Engineer: What is the target?

Analyst: It is a nucleotidyltransferase substrate binding protein of the HI0074 family, from unclassified Candidatus Dependentiae, and the sequence may cover just one domain.

Engineer: And the site?

Analyst: It is a mostly helical surface, mixing charged and polar side chains with some hydrophobic ones. All structures and binding effects here are inferred by computation, not observed.

Engineer: The target sequence is: MEILNERFFSTKKSLARFKESIDRLKNCTQESDRSFFRDSVVQRFEFTYEVFWKFLRAYLDQKRALDVSQIGNPRTTFRAAHLEALLSIQELEDCLKMIEDRNQTSHTYDETFAEELANQTQLYATLIETILSRLTL

Our first baseline, a 68-residue minibinder, is: QRRSRSEEEFVRDLAEDVAEQFRRQARRLEERGERERAREIRRLIRRALRARSMDELEDLKEEMMDLL

The predicted pose of the binder on its target:
């Protein structure tokens, strides 16, 4: 059984839940509930980001024969994906920005940053979806 | 190679990310005085670190999300 297919499916499932959380935040009409929906979006972004880049690392290893030592972190993984023509240059730049936002969730979390990130997450969800749609397993 | 071993490695890697994320949230709950919720999240983190499948990890993550 191909492990890559299962990781791809898990990534798509995570992305779907991430997109649902974005829609719930957009449709939130009760201010008292807003911080809950916003925090949900941030948590789902963090998980989807992790599963996505780790899946892409596995894809490059198995489909492009890249050594894991060459793609050991998100930055080298996204750069390798661009060199393998899986990402456009604009998509690479967007993925690198996504790394910065993900790292900030680990170090500092306040309501201002969470609001700014939540506003960016539509772009990140679309970015991940578009990249995944190109992959052949 | 065995499918279950490779899946367990992938799940373990993600579980550590989940643990980091929810430890931060548990600390915020403690700072707000919501000690019971924070304790429940910390129990679920310990279970998540032992998860052996993506389904198990995702179920535990969703339980923790419901407590926030």
């Amino acid at each position: 059984m191909e492990i890559l297919n299962e990781r791809f499916f898990s990534t798509k499932k995570s992305l779907a839940r991430f997109k649902e959380s974005i829609d719930r935040l957009k449709n939130c009409t009760q201010e008292s509930d807003r911080s809950f929906f916003r925090d949900s979006v941030v948590q789902r972004f963090e998980f989807t980001y992790e599963v996505f880049w780790k899946f892409l690392r596995a894809y490059l290893d198995q489909k492009r024969a890249l050594d894991v030592s060459q793609i050991g972190n998100p930055r080298t993984t996204f750069r390798a994906a661009h060199l393998e023509a899986l990402l456009s240059i604009q998509e690479l730049e967007d993925c690198l920005k996504m790394i910065e936002d993900r790292n900030q969730t680990s170090h500092t979390y306040d309501e201002t940053f969470a609001e700014e990130l939540a506003n960016q997450t539509q772009l990140y969800a679309t970015l991940i979806e578009t990249i995944l749609s190109r992959l052949t397993l | 190679q065995r499918r279950s071993r490779s899946e367990e490695e992938f799940v373990r890697d993600l579980a550590e990310d989940v643990a980091e994320q929810f430890r931060r949230q548990a600390r915020r709950l403690e700072e707000r005085g919501e000690r019971e919720r924070a304790r429940e999240i910390r129990r679920l983190i310990r279970r998540a670190l032992r998860a052996r499948s993506m389904d198990e990890l995702e179920d535990l993550k969703e339980e923790m999300m419901d407590l926030l």

How does it sit?

Analyst: Its first and third helices face the site. Each new design is compared with the baseline, meaning the best one so far.

Engineer: What does the mutation E58F do?

Analyst: It is expected to help, and this design becomes the baseline. On the binder's third helix, E58 forms a salt bridge with target K13. Phenylalanine gives that up but lies against target K13, S14, R17 and F47. Lysine and arginine have long hydrocarbon stems, which probably combine with F47 to make a good seat for a ring.

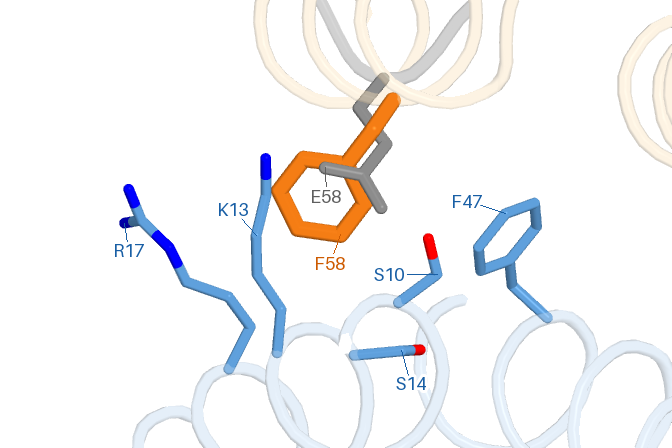
E58F among target S10, K13, S14, R17 and F47, with the old side chain gray, the new one orange and target residues blue. Only one of the repeated predictions is pictured each time, with dashes for its possible hydrogen bonds; the text counts only contacts that most of the models share.

Engineer: How about F22A, on the first helix?

Analyst: The modelled interface deteriorates, so F22 stays. Its ring rests against target Q43, whereas the alanine design cannot be placed reliably. The ring may support the binder's own fold as well as the contact.

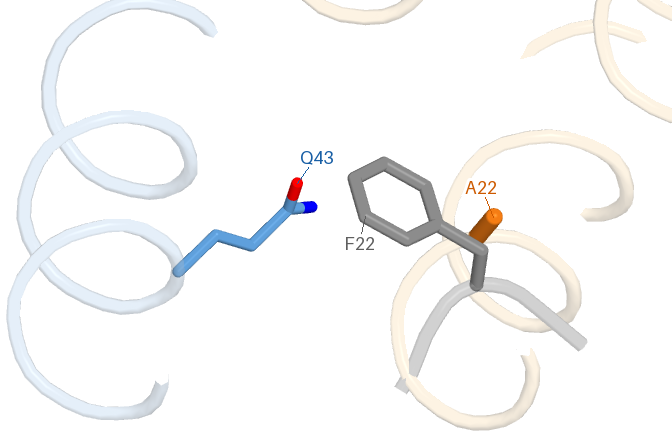
F22A beside target Q43.

Engineer: And E7K, near the start of that helix?

Analyst: It is expected to hurt badly, and we keep E7. The glutamate lies near target E6, so reversing its charge looks attractive, yet the lysine design has no dependable binding position. Nearby like charges do not tell the whole story.

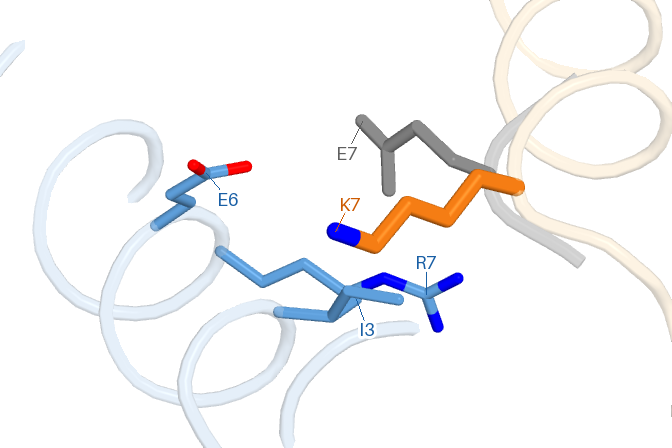
E7K laid onto the earlier design's pose, with target I3, E6 and R7.

Engineer: What happens with M65Q, late in the third helix?

Analyst: The modelled interface deteriorates, and the baseline stands. Methionine nestles against target S40 and Q43, while glutamine only grazes Q43. Binder Q21 also loses its hydrogen bond to Q43. A nonpolar side chain seems to cover this patch better, although the target residues are polar.

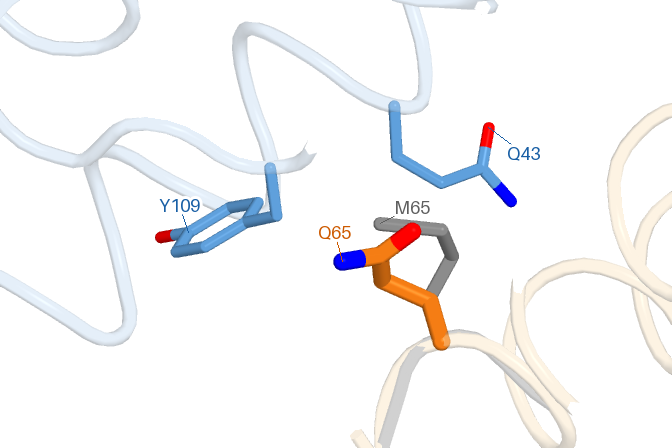
M65Q with target Q43 and Y109, the old binder laid onto the new pose.

Engineer: What about K61H, one turn earlier?

Analyst: The modelled interface improves, so H61 joins F58 in the baseline. Lysine touches target F47 but brings a positive charge close to target R44. Histidine, usually neutral, keeps the F47 contact, and binder M65 now reaches R44. Relief of repulsion plausibly outweighs the loss of a salt bridge between binder D55 and target K13.

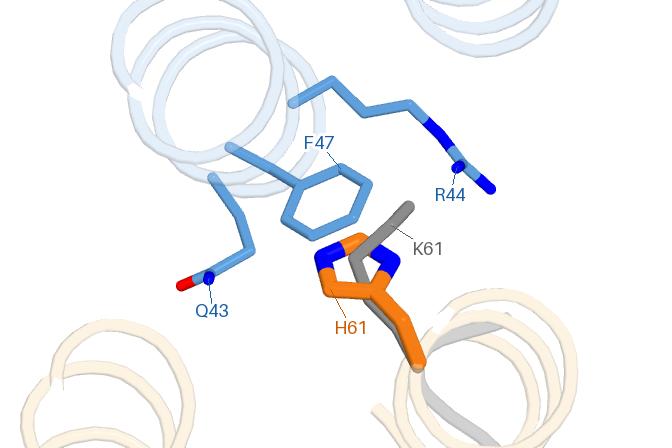
K61H with target Q43, R44 and F47.

Engineer: How does Q21Y fare, midway along the first helix?

Analyst: It is expected to hurt and is not kept. Glutamine hydrogen-bonds to target Q43 and leans on E46. Tyrosine instead lies against target D39 and Q43, and the binder shifts, costing its S6 and F10 contacts with target R7. The ring may be too bulky for the original arrangement.

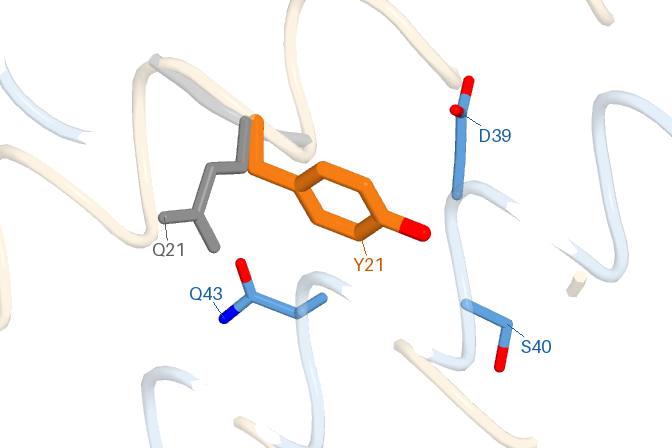
Q21Y with target D39, S40 and Q43, the old binder laid onto the new pose.

Engineer: What does E7I give?

Analyst: The modelled interface deteriorates sharply, so E7 remains. Isoleucine removes the like-charge pairing with target E6 and touches target I3, which leaves the result unexplained by contacts. Since lysine also fares poorly, glutamate may contribute something else, perhaps by stabilizing the start of its helix.

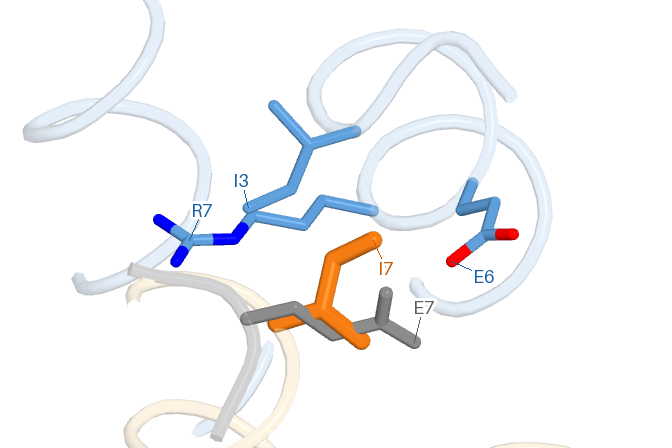
E7I near target I3, E6 and R7.

Engineer: And F58S?

Analyst: This mutation is expected to hurt, and the baseline keeps F58. The ring covers target K13, S14 and F47, whereas serine just brushes K13. With both glutamate and serine trailing phenylalanine, the benefit appears to come from filling this space with a broad nonpolar surface.

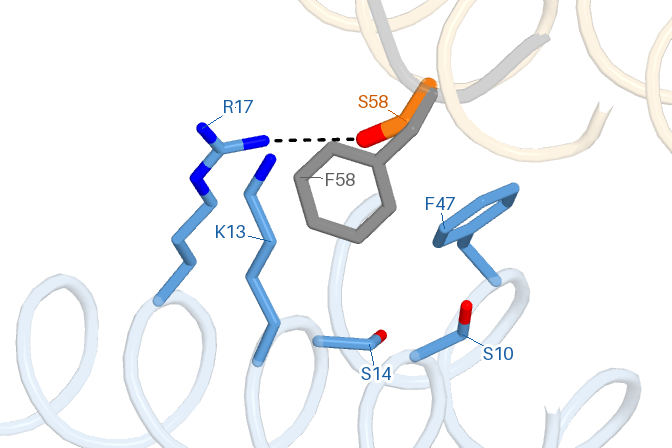
F58S among target S10, K13, S14, R17 and F47.

Engineer: What comes of F10W, in the first helix?

Analyst: It is expected to help, and W10 is carried forward. In the baseline, phenylalanine sits against target R7 and K54. Tryptophan holds both and extends to target V51 and F55. The larger ring probably buries more hydrophobic surface while still lying between the basic side chains.

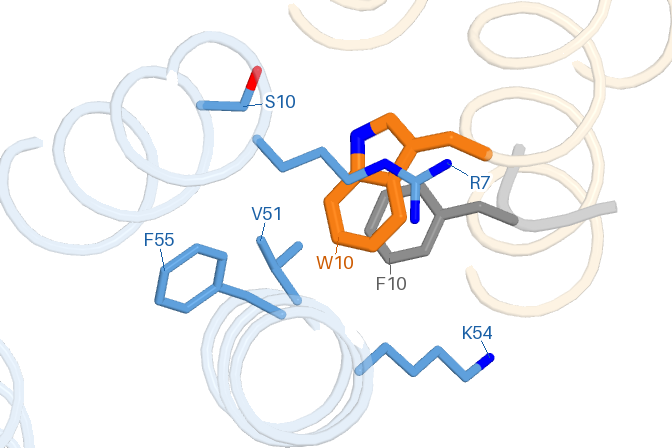
F10W with target R7, S10, V51, K54 and F55.

Engineer: Suppose we combine R3N, D13Y and F58E?

Analyst: The modelled interface deteriorates greatly, and none is adopted. Binder position 3 loses its salt bridge to target E2. Tyrosine at 13 still touches target K54 but cannot make aspartate's salt bridges to K54 and R57. Glutamate at 58 trades the ring's broad packing for a salt bridge to target K13. Position 58 already favors phenylalanine, but this design cannot apportion the damage.

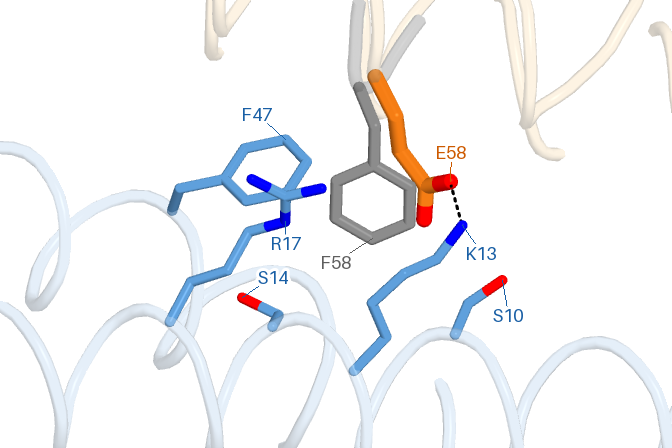
F58E among target S10, K13, S14, R17 and F47.

Engineer: What about L14I, on the first helix?

Analyst: The modelled interface holds about level, so the baseline is unchanged. Leucine contacts target F47, E50 and V51. Isoleucine keeps F47 and V51, and binder M54 and L57 also settle against F47. Either hydrophobic shape seems to serve.

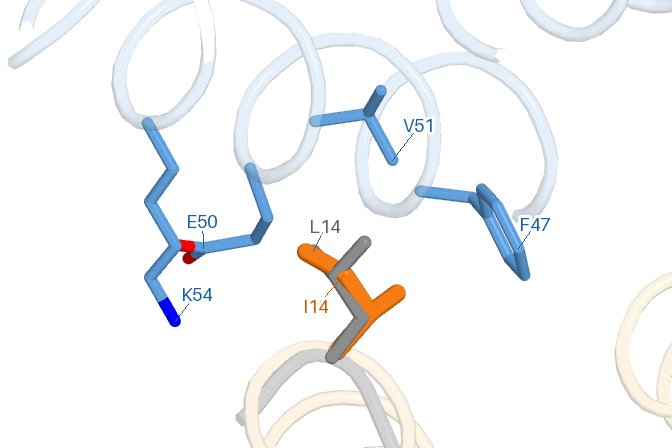
L14I with target F47, E50, V51 and K54.

Engineer: How do S6N, D17L and L68I do together?

Analyst: They are expected to hurt severely, and all are dropped. Position 6 only skims target R7 before and after, and loses a faint touch on I3. Leucine at 17 stays against target E50, shedding aspartate's repulsion there but also its salt bridge to K54. At the binder's tail, isoleucine has less hold on target Q43 than leucine. Binder D13 also loses its salt bridges to target K54 and R57, which may matter, though no single mutation can be blamed.

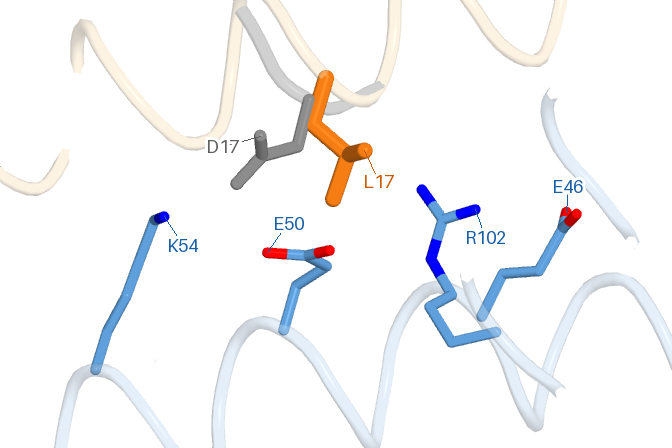
D17L with target E46, E50, K54 and R102.

Engineer: And Q1S, L14I and D17A together?

Analyst: The modelled interface improves, and all three enter the baseline. Position 1 has no stable target contact either way. Isoleucine at 14 keeps target V51 and trades F47 and E50 for K54. Alanine at 17 rests on target E50 without repelling it, at the price of the K54 salt bridge, while binder D13 gains a backbone hydrogen bond with K54. L14I alone is neutral, so a small, uncharged residue at 17 is a plausible contributor, but its effect is not isolated.

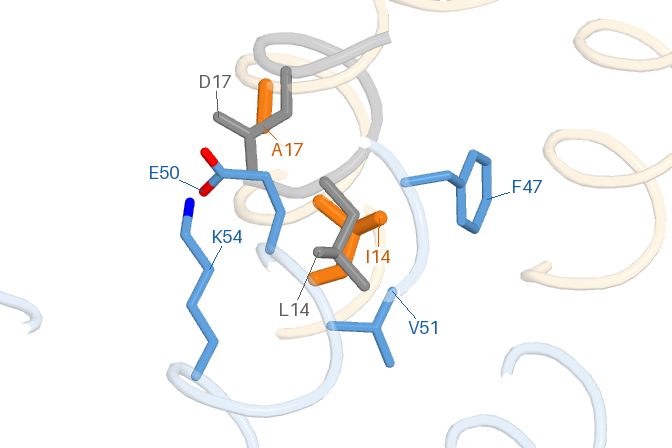
L14I and D17A with target F47, E50, V51 and K54.

Engineer: What of R52K, M65L and D66A as a set?

Analyst: They are expected to make little difference and are not carried forward. Binder positions 52 and 66 make no lasting contact with the target, before or after. Leucine at 65 lies against target Q43 and R44 just as methionine does, consistent with this position preferring a nonpolar side chain to glutamine.

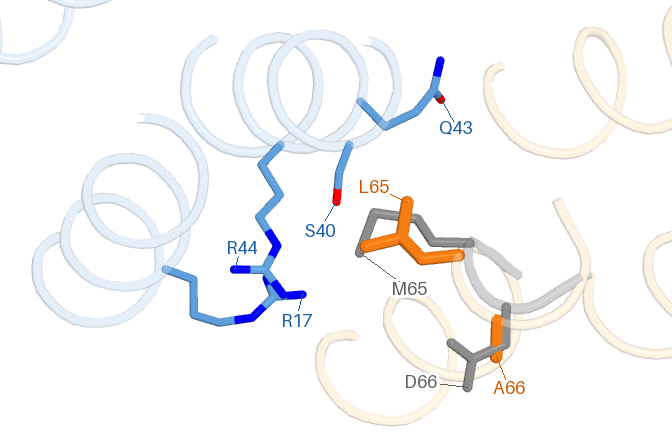
M65L and D66A, with target R17, S40, Q43 and R44.

Engineer: Does S6E, early in the first helix, change anything?

Analyst: The modelled interface is about as good as before, and S6 stays. Glutamate preserves the backbone hydrogen bond with target R7, loses serine's other hydrogen bond to it, and touches target I3. The exchange appears to even out.

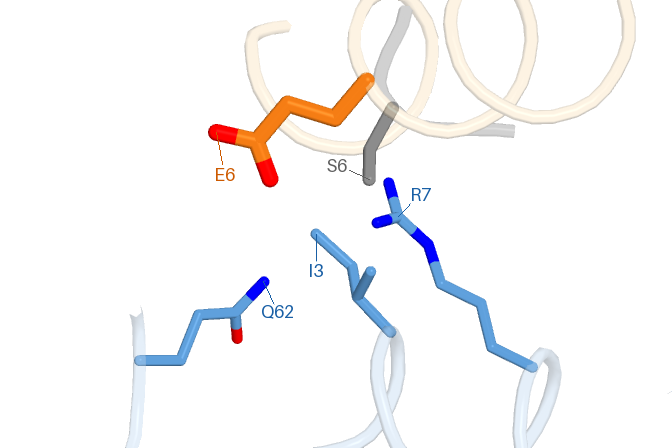
S6E with target I3, R7 and Q62.

Engineer: What does D13Y do by itself?

Analyst: It is expected to hurt a great deal, so we retain D13. Aspartate forms salt bridges with target K54 and R57 and a backbone hydrogen bond with K54. Tyrosine merely rests against K54, suggesting that this basic patch needs an opposite charge. This mutation could also explain much of the loss in its earlier combination with R3N and F58E.

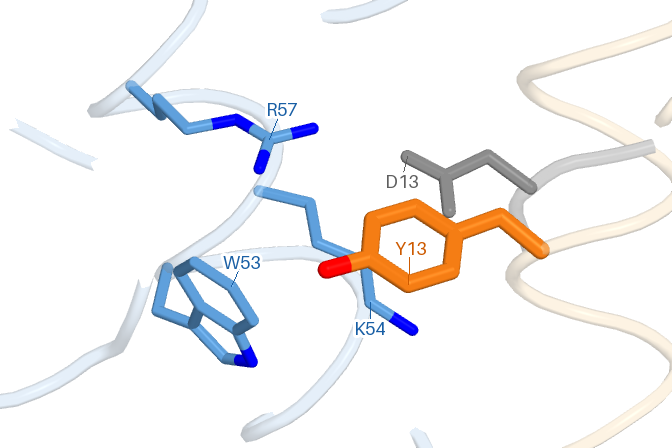
D13Y with target W53, K54 and R57.

Engineer: And E9A, in the same helix?

Analyst: No real change is expected, and the baseline stands. Neither glutamate nor alanine engages the target consistently, so there is little interface to lose.

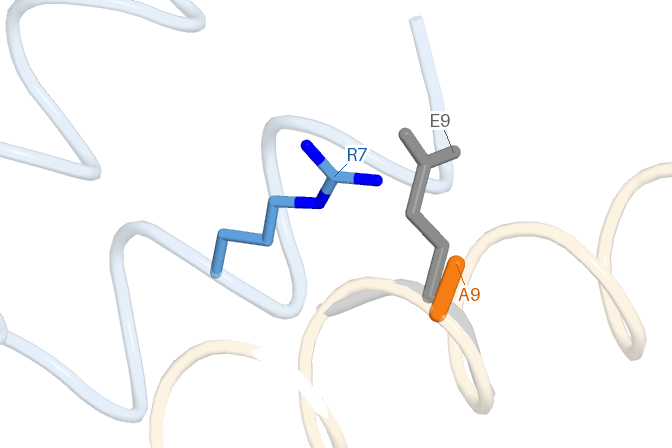
E9A shown with target R7.

Engineer: What about E9R?

Analyst: The modelled interface is essentially unchanged, and E9 stays. Arginine finds no steady partner on the target either. Negative, neutral and positive residues all fare alike, as fits a position outside the contact surface.

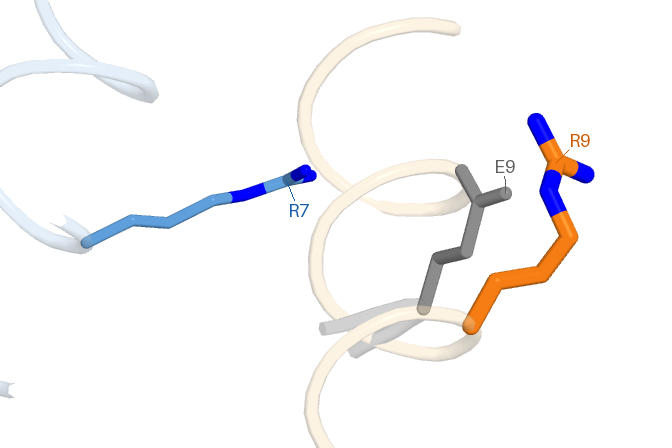
E9R shown with target R7.

Engineer: How does R24H fare, farther along that helix?

Analyst: The modelled interface deteriorates markedly, so R24 is kept. Arginine makes a salt bridge with target E46 and lies against S106, despite the nearby positive charge of target R102. Histidine hydrogen-bonds to the S106 backbone but loses the salt bridge, and binder R28 loses its hydrogen bond to the target's T105 backbone. Arginine's reach and charge probably both matter.

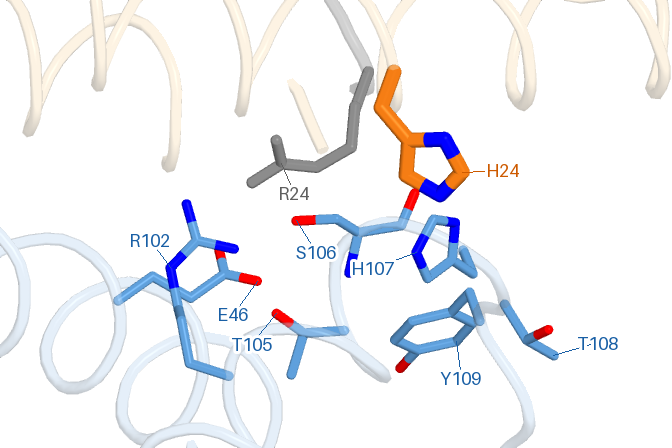
R24H with target E46, R102, T105, S106, H107 and Y109.

Engineer: Which design is best overall?

Analyst: The one carrying Q1S, F10W, L14I, D17A, E58F and K61H. Its modelled interface is greatly improved over the start and is predicted with confidence.

Its sequence is: SRRSRSEEEWVRDIAEAVAEQFRRQARRLEERGERERAREIRRLIRRALRARSMDELFDLHEEMMDLL

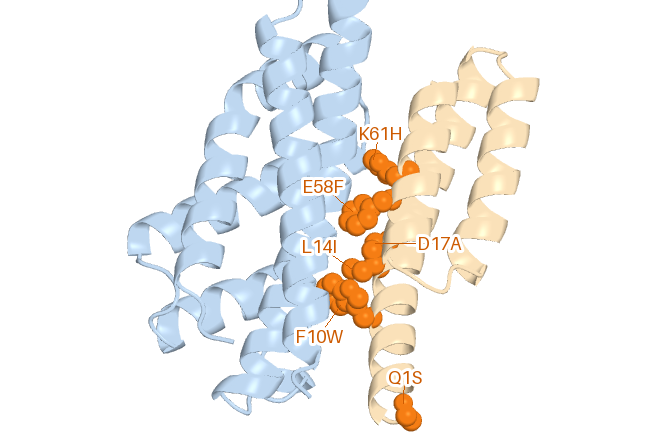
The final complex, with the target pale blue, the binder pale orange and side chains that differ from the start as orange spheres.

Engineer: So what does this target want from a binder?

Analyst: The predictions favor large aromatic residues at binder positions 10 and 58: tryptophan reaching target V51 and F55, and phenylalanine spanning target K13, R17 and F47. Around them, they favor leucine or isoleucine at 14, a nonpolar residue such as methionine at 65, and histidine over lysine at 61, near target R44. Alanine at 17, facing target E50, belongs to the best design, though its own contribution is uncertain.

They also favor specific polar partners: binder D13 for target K54 and R57, binder R24 for target E46, and binder Q21 for target Q43. Binder E7 and F22 are worth keeping for less clear reasons, while position 9 is tolerant. The changes to avoid, by these predictions, are shrinking the rings at 22 or 58, putting tyrosine at 13 or 21, making 65 polar, and removing a charge such as E7 or R24 just because a like charge sits nearby.